Q: The target is very short patch repair endonuclease, a bacterial DNA repair enzyme, and the binder is a 67-residue minibinder.

Target sequence: MSRVRSADTVPEIAFRRALWAIGLRYRVRARLPGTPDLAFPKLRLTIFVDGCFWHACPRHYGEPKSNVGFWRTKIAANRERDRRVNRELRKLGWRVVRIWEHELRENLPGAVARIRQLLTRAAAT

Starting binder: MTQLEHMLHYVEKAAATPPGSRRFREYADEFFRYAQADPDGLSDADQRRLEKDPEVHAFIRDVMRMR

How does the starting design sit?

A: Its second helix rests on the target's Phe70 and Trp71, and its fourth on Phe53, Trp54 and Trp71. The third helix, between them, faces charged target residues, including Glu12, Asp37, Asp50, Lys74, Arg81 and Arg84. Every structure and every gain, loss or tie described here is computed, not measured. Each round changes the template, meaning the best design so far, and is compared with it.

Q: Round 1 claims that Glu51→Ala with Lys52→Glu makes a better binder. Agree or disagree?

A: Disagree; it is predicted to bind far worse, with no reliable pose. In the template, Glu51 packs on target Trp54 and hydrogen-bonds to His55. Lys52 forms salt bridges with target Glu12 and Asp37 and a hydrogen bond to the Val49 backbone. Alanine has no polar side chain to offer, and glutamate probably repels those acids.

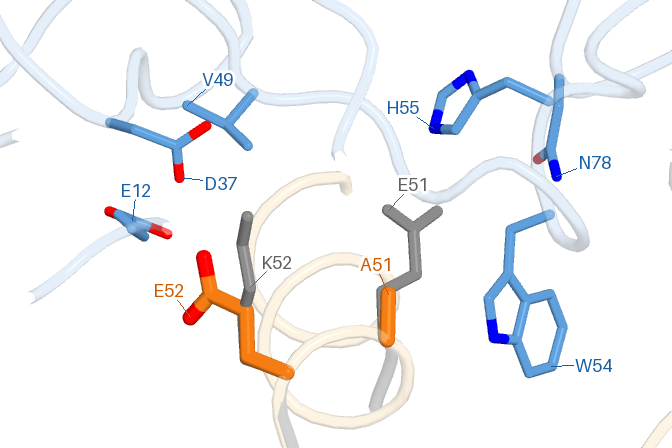
Lys52→Glu and Glu51→Ala near target Glu12, Asp37, Trp54 and His55, with old side chains gray, new ones orange and target residues blue. Throughout, dashed lines are the polar contacts of just the one model drawn; the discussion ignores those that don't recur across predictions.

Q: Suppose someone swaps in Gln36→Met and Gln47→Leu. Would that be an upgrade?

A: No, a predicted downgrade, and the binder's placement becomes uncertain. Gln36, in the second helix, packs on target Phe70. Gln47, in the third, packs on target Arg81 and hydrogen-bonds to Lys74. Leucine cannot make that bond, though either substitution could be responsible.

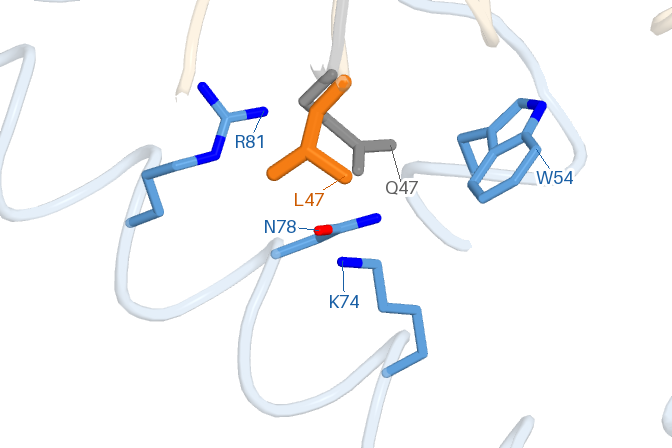
Gln47→Leu beside target Lys74 and Arg81.

Q: Do Glu51→Arg and Lys52→Thr leave affinity intact?

A: No, predicted affinity drops sharply, and no convincing pose emerges. Arginine reverses the charge beside target His55, while threonine is neutral and probably too short to replace lysine between target Glu12 and Asp37.

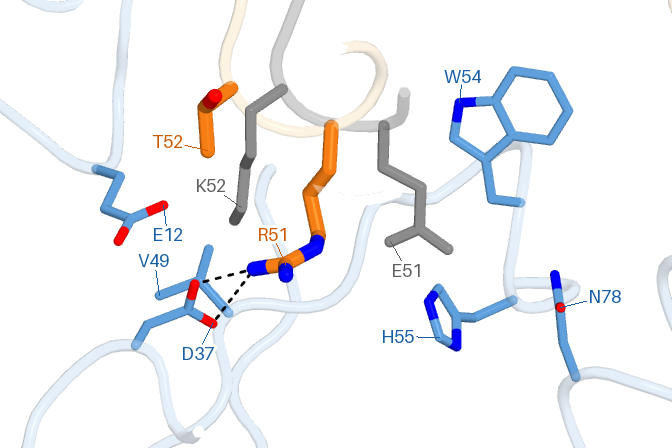
Glu51→Arg and Lys52→Thr near target Glu12, Asp37, Trp54 and His55.

Q: The next claim is that Gln36→Leu with Gln47→Met beats the template. Agree?

A: Disagree; modelled binding is worse, without a dependable pose. As in round 2, both glutamines become hydrophobic. Methionine matches Gln47's length better than leucine does, but it is a poor hydrogen-bond partner for target Lys74, which may be the shared problem.

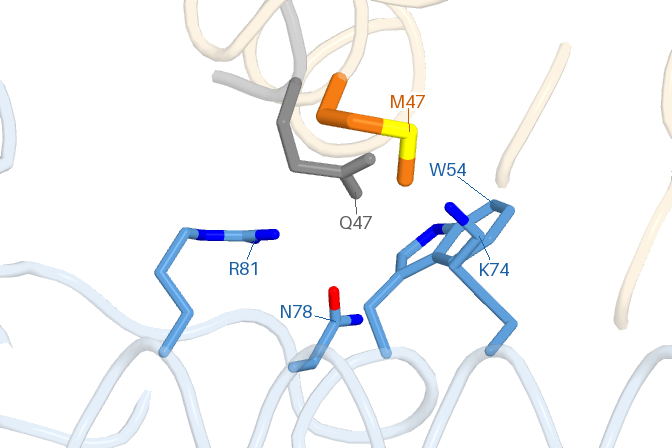
Gln47→Met beside target Lys74, Asn78 and Arg81.

Q: Would Lys52→Asn alone be an upgrade?

A: No, a computed downgrade, with the pose left unresolved. This isolates position 52. Asparagine can hydrogen-bond, but it lacks the reach and positive charge that target Glu12 and Asp37 appear to need.

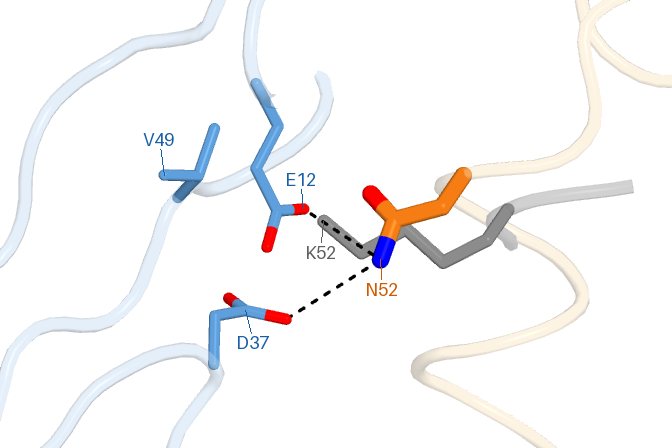
Lys52→Asn with target Glu12, Asp37 and Val49.

Q: Does Leu50→Arg preserve affinity?

A: No, affinity is expected to drop, and the binder finds no trustworthy position. Leu50, in the third helix, packs on target Trp54. Arginine probably fits that ring less snugly, and it brings positive charge near target Lys74.

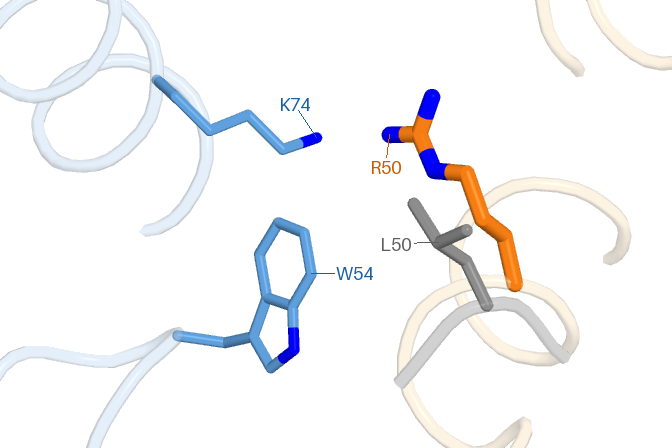
Leu50→Arg with target Trp54 and Lys74.

Q: Claim: Phe32→Val with Gln47→Glu makes a better binder. Agree or disagree?

A: Agree, it is predicted to bind far better, and it becomes the template. Glu47 turns the hydrogen bond with target Lys74 into a salt bridge and still packs on Arg81. Val32, in the second helix, keeps contact with target Asn67 and Phe70 but gives up Trp71.

The pose shifts, so binder Phe31 now packs on target Phe70 and Trp71, and binder Asp29 hydrogen-bonds to target Asn67. Binder Leu42 loses its backbone bond to target Arg81, and binder Arg48 lets go of target Val49 and Asp50. Better charge pairing and a reseated helix may both contribute.

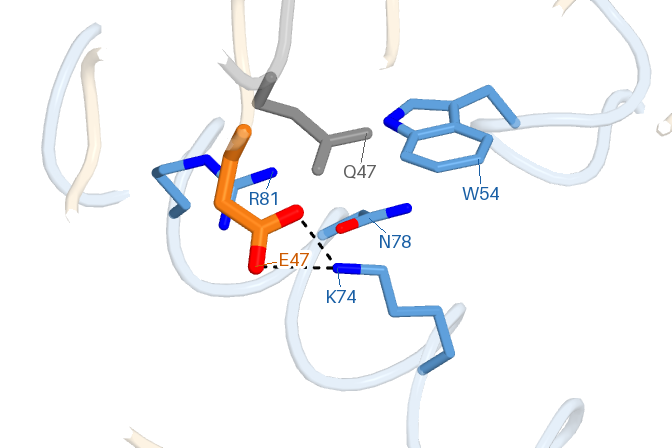
Gln47→Glu beside target Lys74 and Arg81.

Q: Suppose Val32→Glu goes in. Is that an upgrade?

A: No, the prediction is a downgrade. Glu32 still packs on target Asn67 and Phe70 and even adds a hydrogen bond to Asn67. Holding a charge against the Phe70 ring probably costs more than that bond returns.

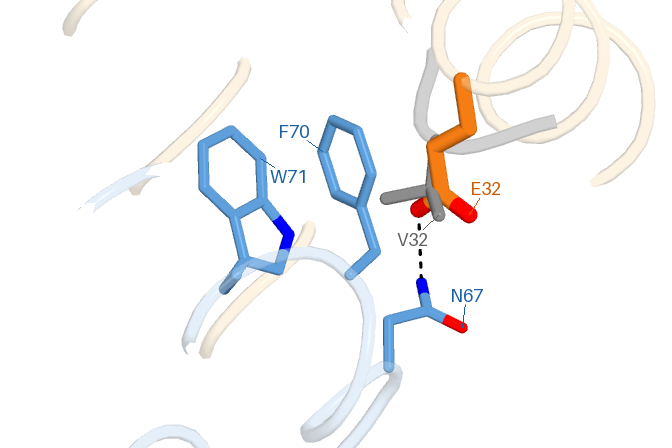
Val32→Glu with target Asn67, Phe70 and Trp71.

Q: Does affinity survive Asp29→Tyr with Arg67→Leu?

A: No, computed affinity falls steeply. Asp29's hydrogen bond to target Asn67 disappears, and the tyrosine finds no lasting partner. Arg67, at the binder's tail, only grazes target Lys65, and leucine makes no stable contact. The lost bond may matter, but these contacts hardly explain so large a drop.

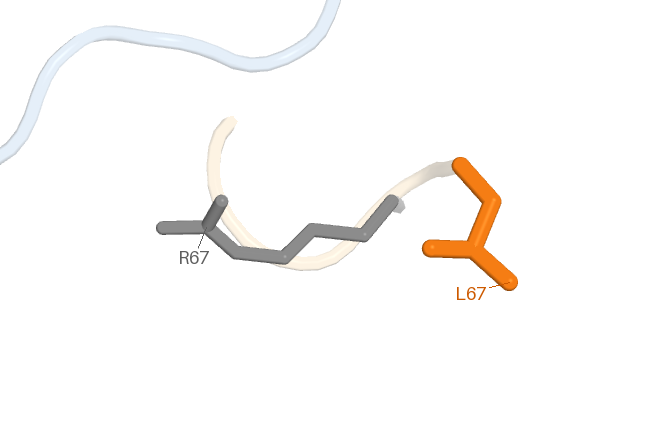
Arg67→Leu, with no target residue close enough to be drawn.

Q: Claim: Asp44→Ala with Lys52→Ser improves on the template. Agree?

A: Disagree; it is expected to bind far worse and has no credible pose. Asp44, in the third helix, forms a salt bridge with target Arg84, while Lys52 pairs with target Glu12 and Asp37. Small neutral side chains can replace neither. Since Lys52→Asn already hurts alone, Asp44's share is unknown.

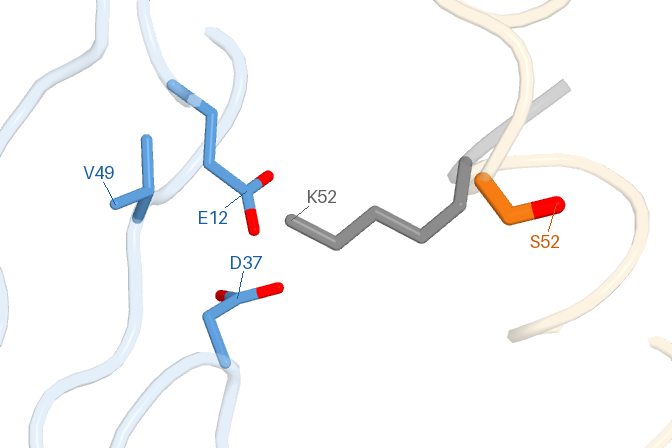
Lys52→Ser with target Glu12, Asp37 and Val49.

Q: Would swapping in Glu47→Leu and Arg48→Glu be an upgrade?

A: No, a large predicted downgrade, with no clear docking position. Leucine cannot keep Glu47's salt bridge to target Lys74. Arg48 pairs with target Asp37 and hydrogen-bonds to the Thr35 backbone, so glutamate there probably turns attraction into repulsion.

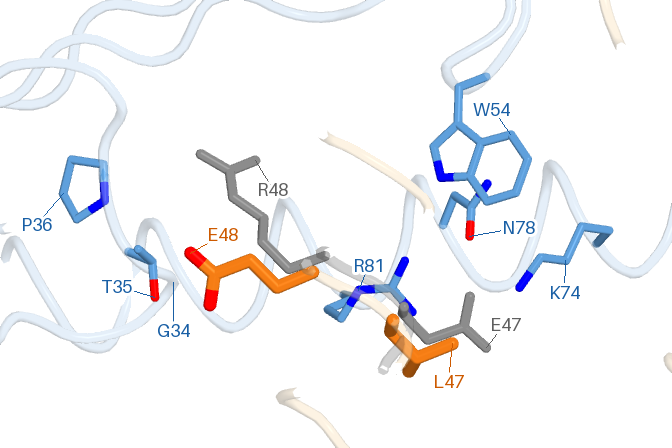
Arg48→Glu and Glu47→Leu near target Thr35, Lys74 and Arg81.

Q: Do Val32→Thr and Arg48→Ile leave affinity intact?

A: No, modelled affinity drops. Thr32 keeps valine's packing and adds a hydrogen bond to target Asn67. Ile48 still packs on target Thr35, but loses the backbone bond there and the salt bridge to Asp37. The pose shifts, and binder Glu47 stops packing on target Arg81. Losing arginine seems the likelier cause, though it is not isolated.

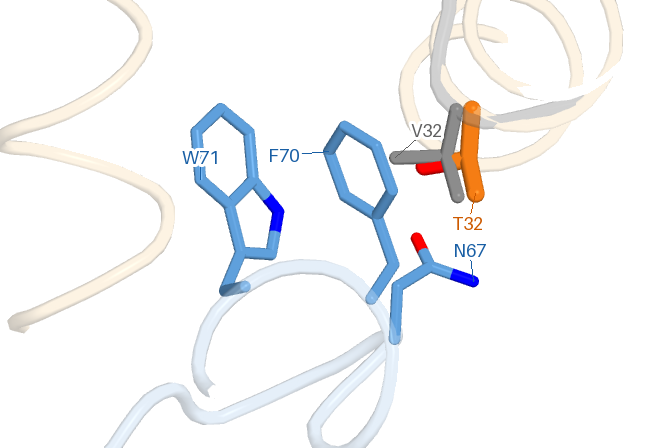
Val32→Thr with target Asn67, Phe70 and Trp71.

Q: Claim: the Met64→Leu variant is a better binder. Agree or disagree?

A: Agree, predicted binding is better, and this becomes the template. Met64, in the fourth helix, packs on target Phe53, Tyr61, Pro64 and Trp71. Leucine keeps Phe53 and Pro64 and trades the others for Gly62. Binder Arg48 regains target Asp50 and the Val49 backbone, while binder Phe31 leaves target Phe70. The shorter, less flexible leucine may seat more neatly, but the contacts alone do not settle why.

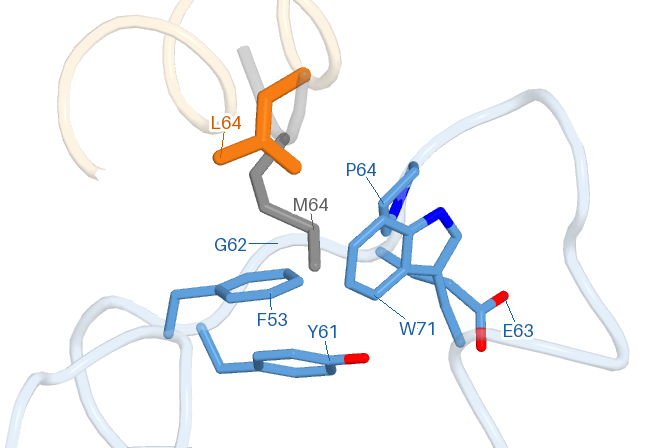
Met64→Leu among target Phe53, Tyr61, Gly62, Pro64 and Trp71.

Q: Suppose someone tries Arg48→Gly with Met66→Gln. An upgrade?

A: No, a severe downgrade in the predictions. Arg48 forms salt bridges with target Asp37 and Asp50 and hydrogen-bonds to His55 and the Val49 backbone. Glycine loses all of this and tends to loosen helices, and the pose shifts. Position 66, in the tail, only brushes the target as either residue, so the arginine loss probably dominates.

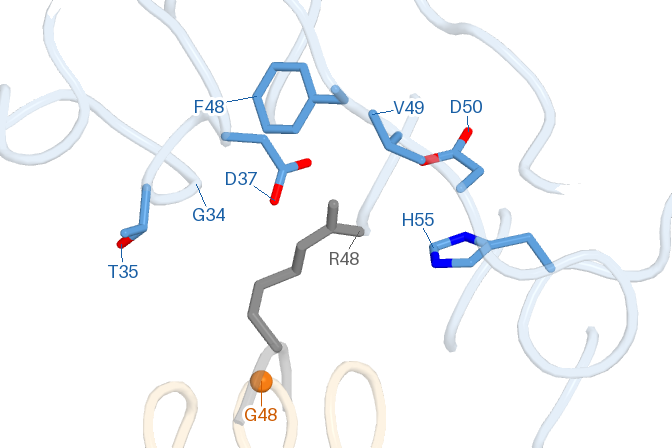
Arg48→Gly with target Asp37, Val49, Asp50 and His55.

Q: Is affinity intact after Val32→Trp and Glu47→Gln?

A: No, it is predicted to fall a long way. Trp32 reaches target Trp71, but binder Phe31 loses that contact. Gln47 offers a hydrogen bond to target Lys74 in place of salt bridges to Lys74 and Arg81. This roughly reverses round 7, again with both positions changed, so bulk and charge cannot be separated.

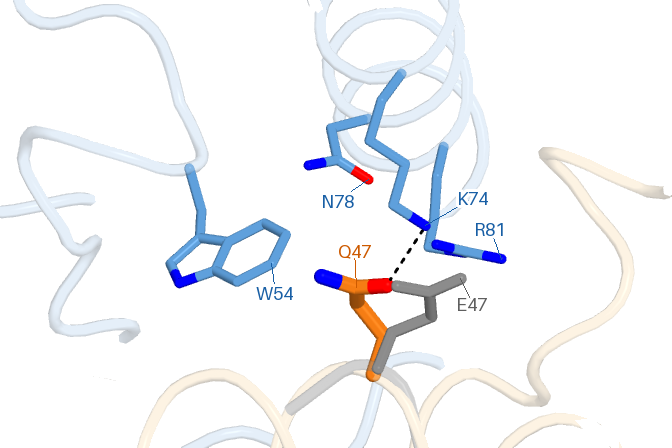
Glu47→Gln beside target Lys74 and Arg81.

Q: Claim: Glu47→Leu with Glu51→Leu binds better than the template. Agree?

A: Disagree; computed binding is far worse, and the pose cannot be pinned down. Leucines cannot supply Glu47's salt bridges to target Lys74 and Arg81, or Glu51's hydrogen bonds to target His55 and the Gly51 backbone. Removing Glu51's charge from beside target Asp50 apparently does not compensate.

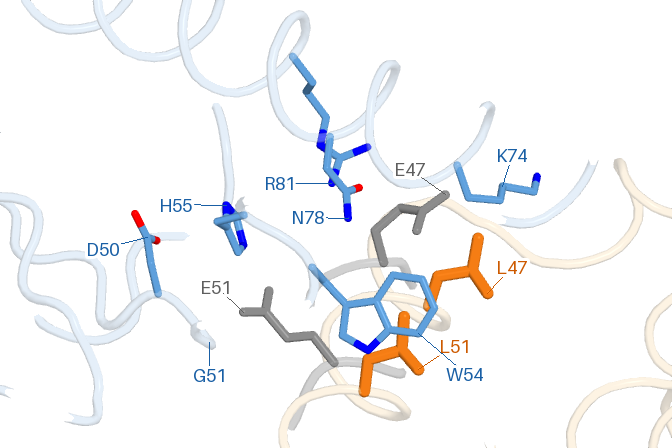
Glu51→Leu and Glu47→Leu near target Asp50, His55, Lys74 and Arg81.

Q: Would Glu55→Gln with His57→Asn be an upgrade?

A: Yes, a predicted upgrade, and both substitutions enter the template. Both lie in the fourth helix. His57 barely reaches target Glu101, whereas Asn57 hydrogen-bonds to target Trp54. Position 55 has no persistent target contact before or after. Binder Glu51 also leaves target Asp50 and the Gly51 backbone. The new bond is a plausible explanation, though removing Glu55's charge could help too.

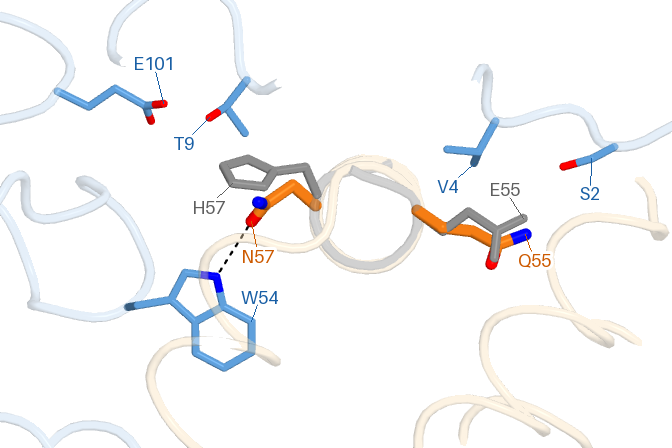
His57→Asn and Glu55→Gln near target Trp54 and Glu101.

Q: Does Asn57→Asp leave affinity intact?

A: No, expected affinity drops heavily. Aspartate has nearly the same shape, but it loses the bond to target Trp54 and puts negative charge near target Glu101. The pose shifts, and binder Arg48 loses its hydrogen bonds to target Val49 and His55. Repulsion probably drives the change.

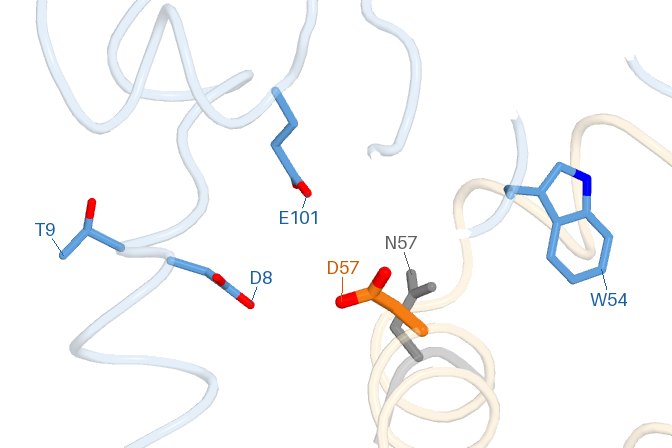
Asn57→Asp with target Trp54 and Glu101.

Q: Claim: the Gln55→Leu variant is a better binder. Agree or disagree?

A: Disagree; predicted binding is about equal, so the template keeps Gln55. Neither side chain holds a contact with the target, which probably explains the tolerance.

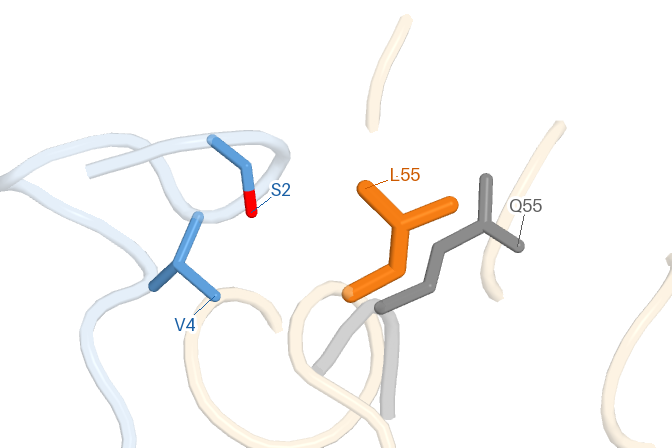
Gln55→Leu near target Ser2 and Val4.

Q: Which design comes out best overall?

A: The round 17 design, carrying Phe32→Val, Gln47→Glu, Glu55→Gln, His57→Asn and Met64→Leu. It is predicted to bind far better than the start, with a confidently modelled interface.

Final binder: MTQLEHMLHYVEKAAATPPGSRRFREYADEFVRYAQADPDGLSDADERRLEKDPQVNAFIRDVLRMR

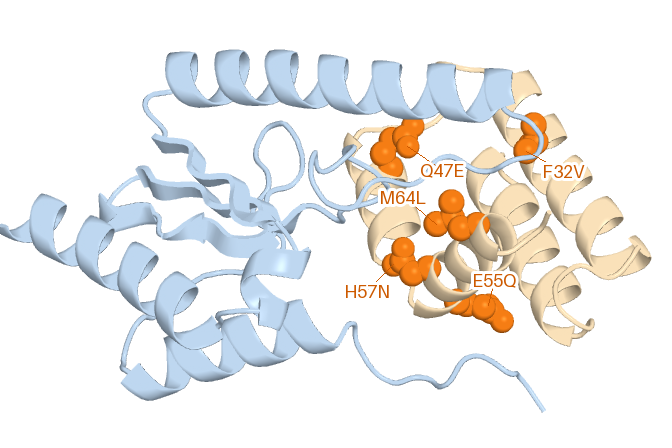
The whole final complex, with the target pale blue, the binder pale orange and the side chains that differ from the start as orange spheres.

Q: What does this target want from a binder?

A: The predictions favor matched charges along the third helix. Long, positive Lys52 and Arg48 serve the target's acidic patch of Glu12, Asp37 and Asp50. Negative Glu47 and Asp44 face the target's Lys74, Arg81 and Arg84, while binder Glu51 hydrogen-bonds to target His55. Of these, only Lys52 is tested alone.

Around the target's aromatic residues, the predictions favor modest hydrophobic side chains: Val32 on Phe70, Leu50 on Trp54, and Leu64 on Phe53 and Pro64. Binder Phe31 and Ile60 add packing on target Trp71, though neither is varied. Neutral, polar Asn57 suits target Trp54, and binder position 55 accepts glutamine or leucine.

Single substitutions argue against negative charge at binder positions 32 and 57, arginine at 50 and asparagine at 52. Paired ones caution against hydrophobic residues at 47, a bulky aromatic at 32, and giving up Arg48, Glu51 or Asp29 with its bond to target Asn67.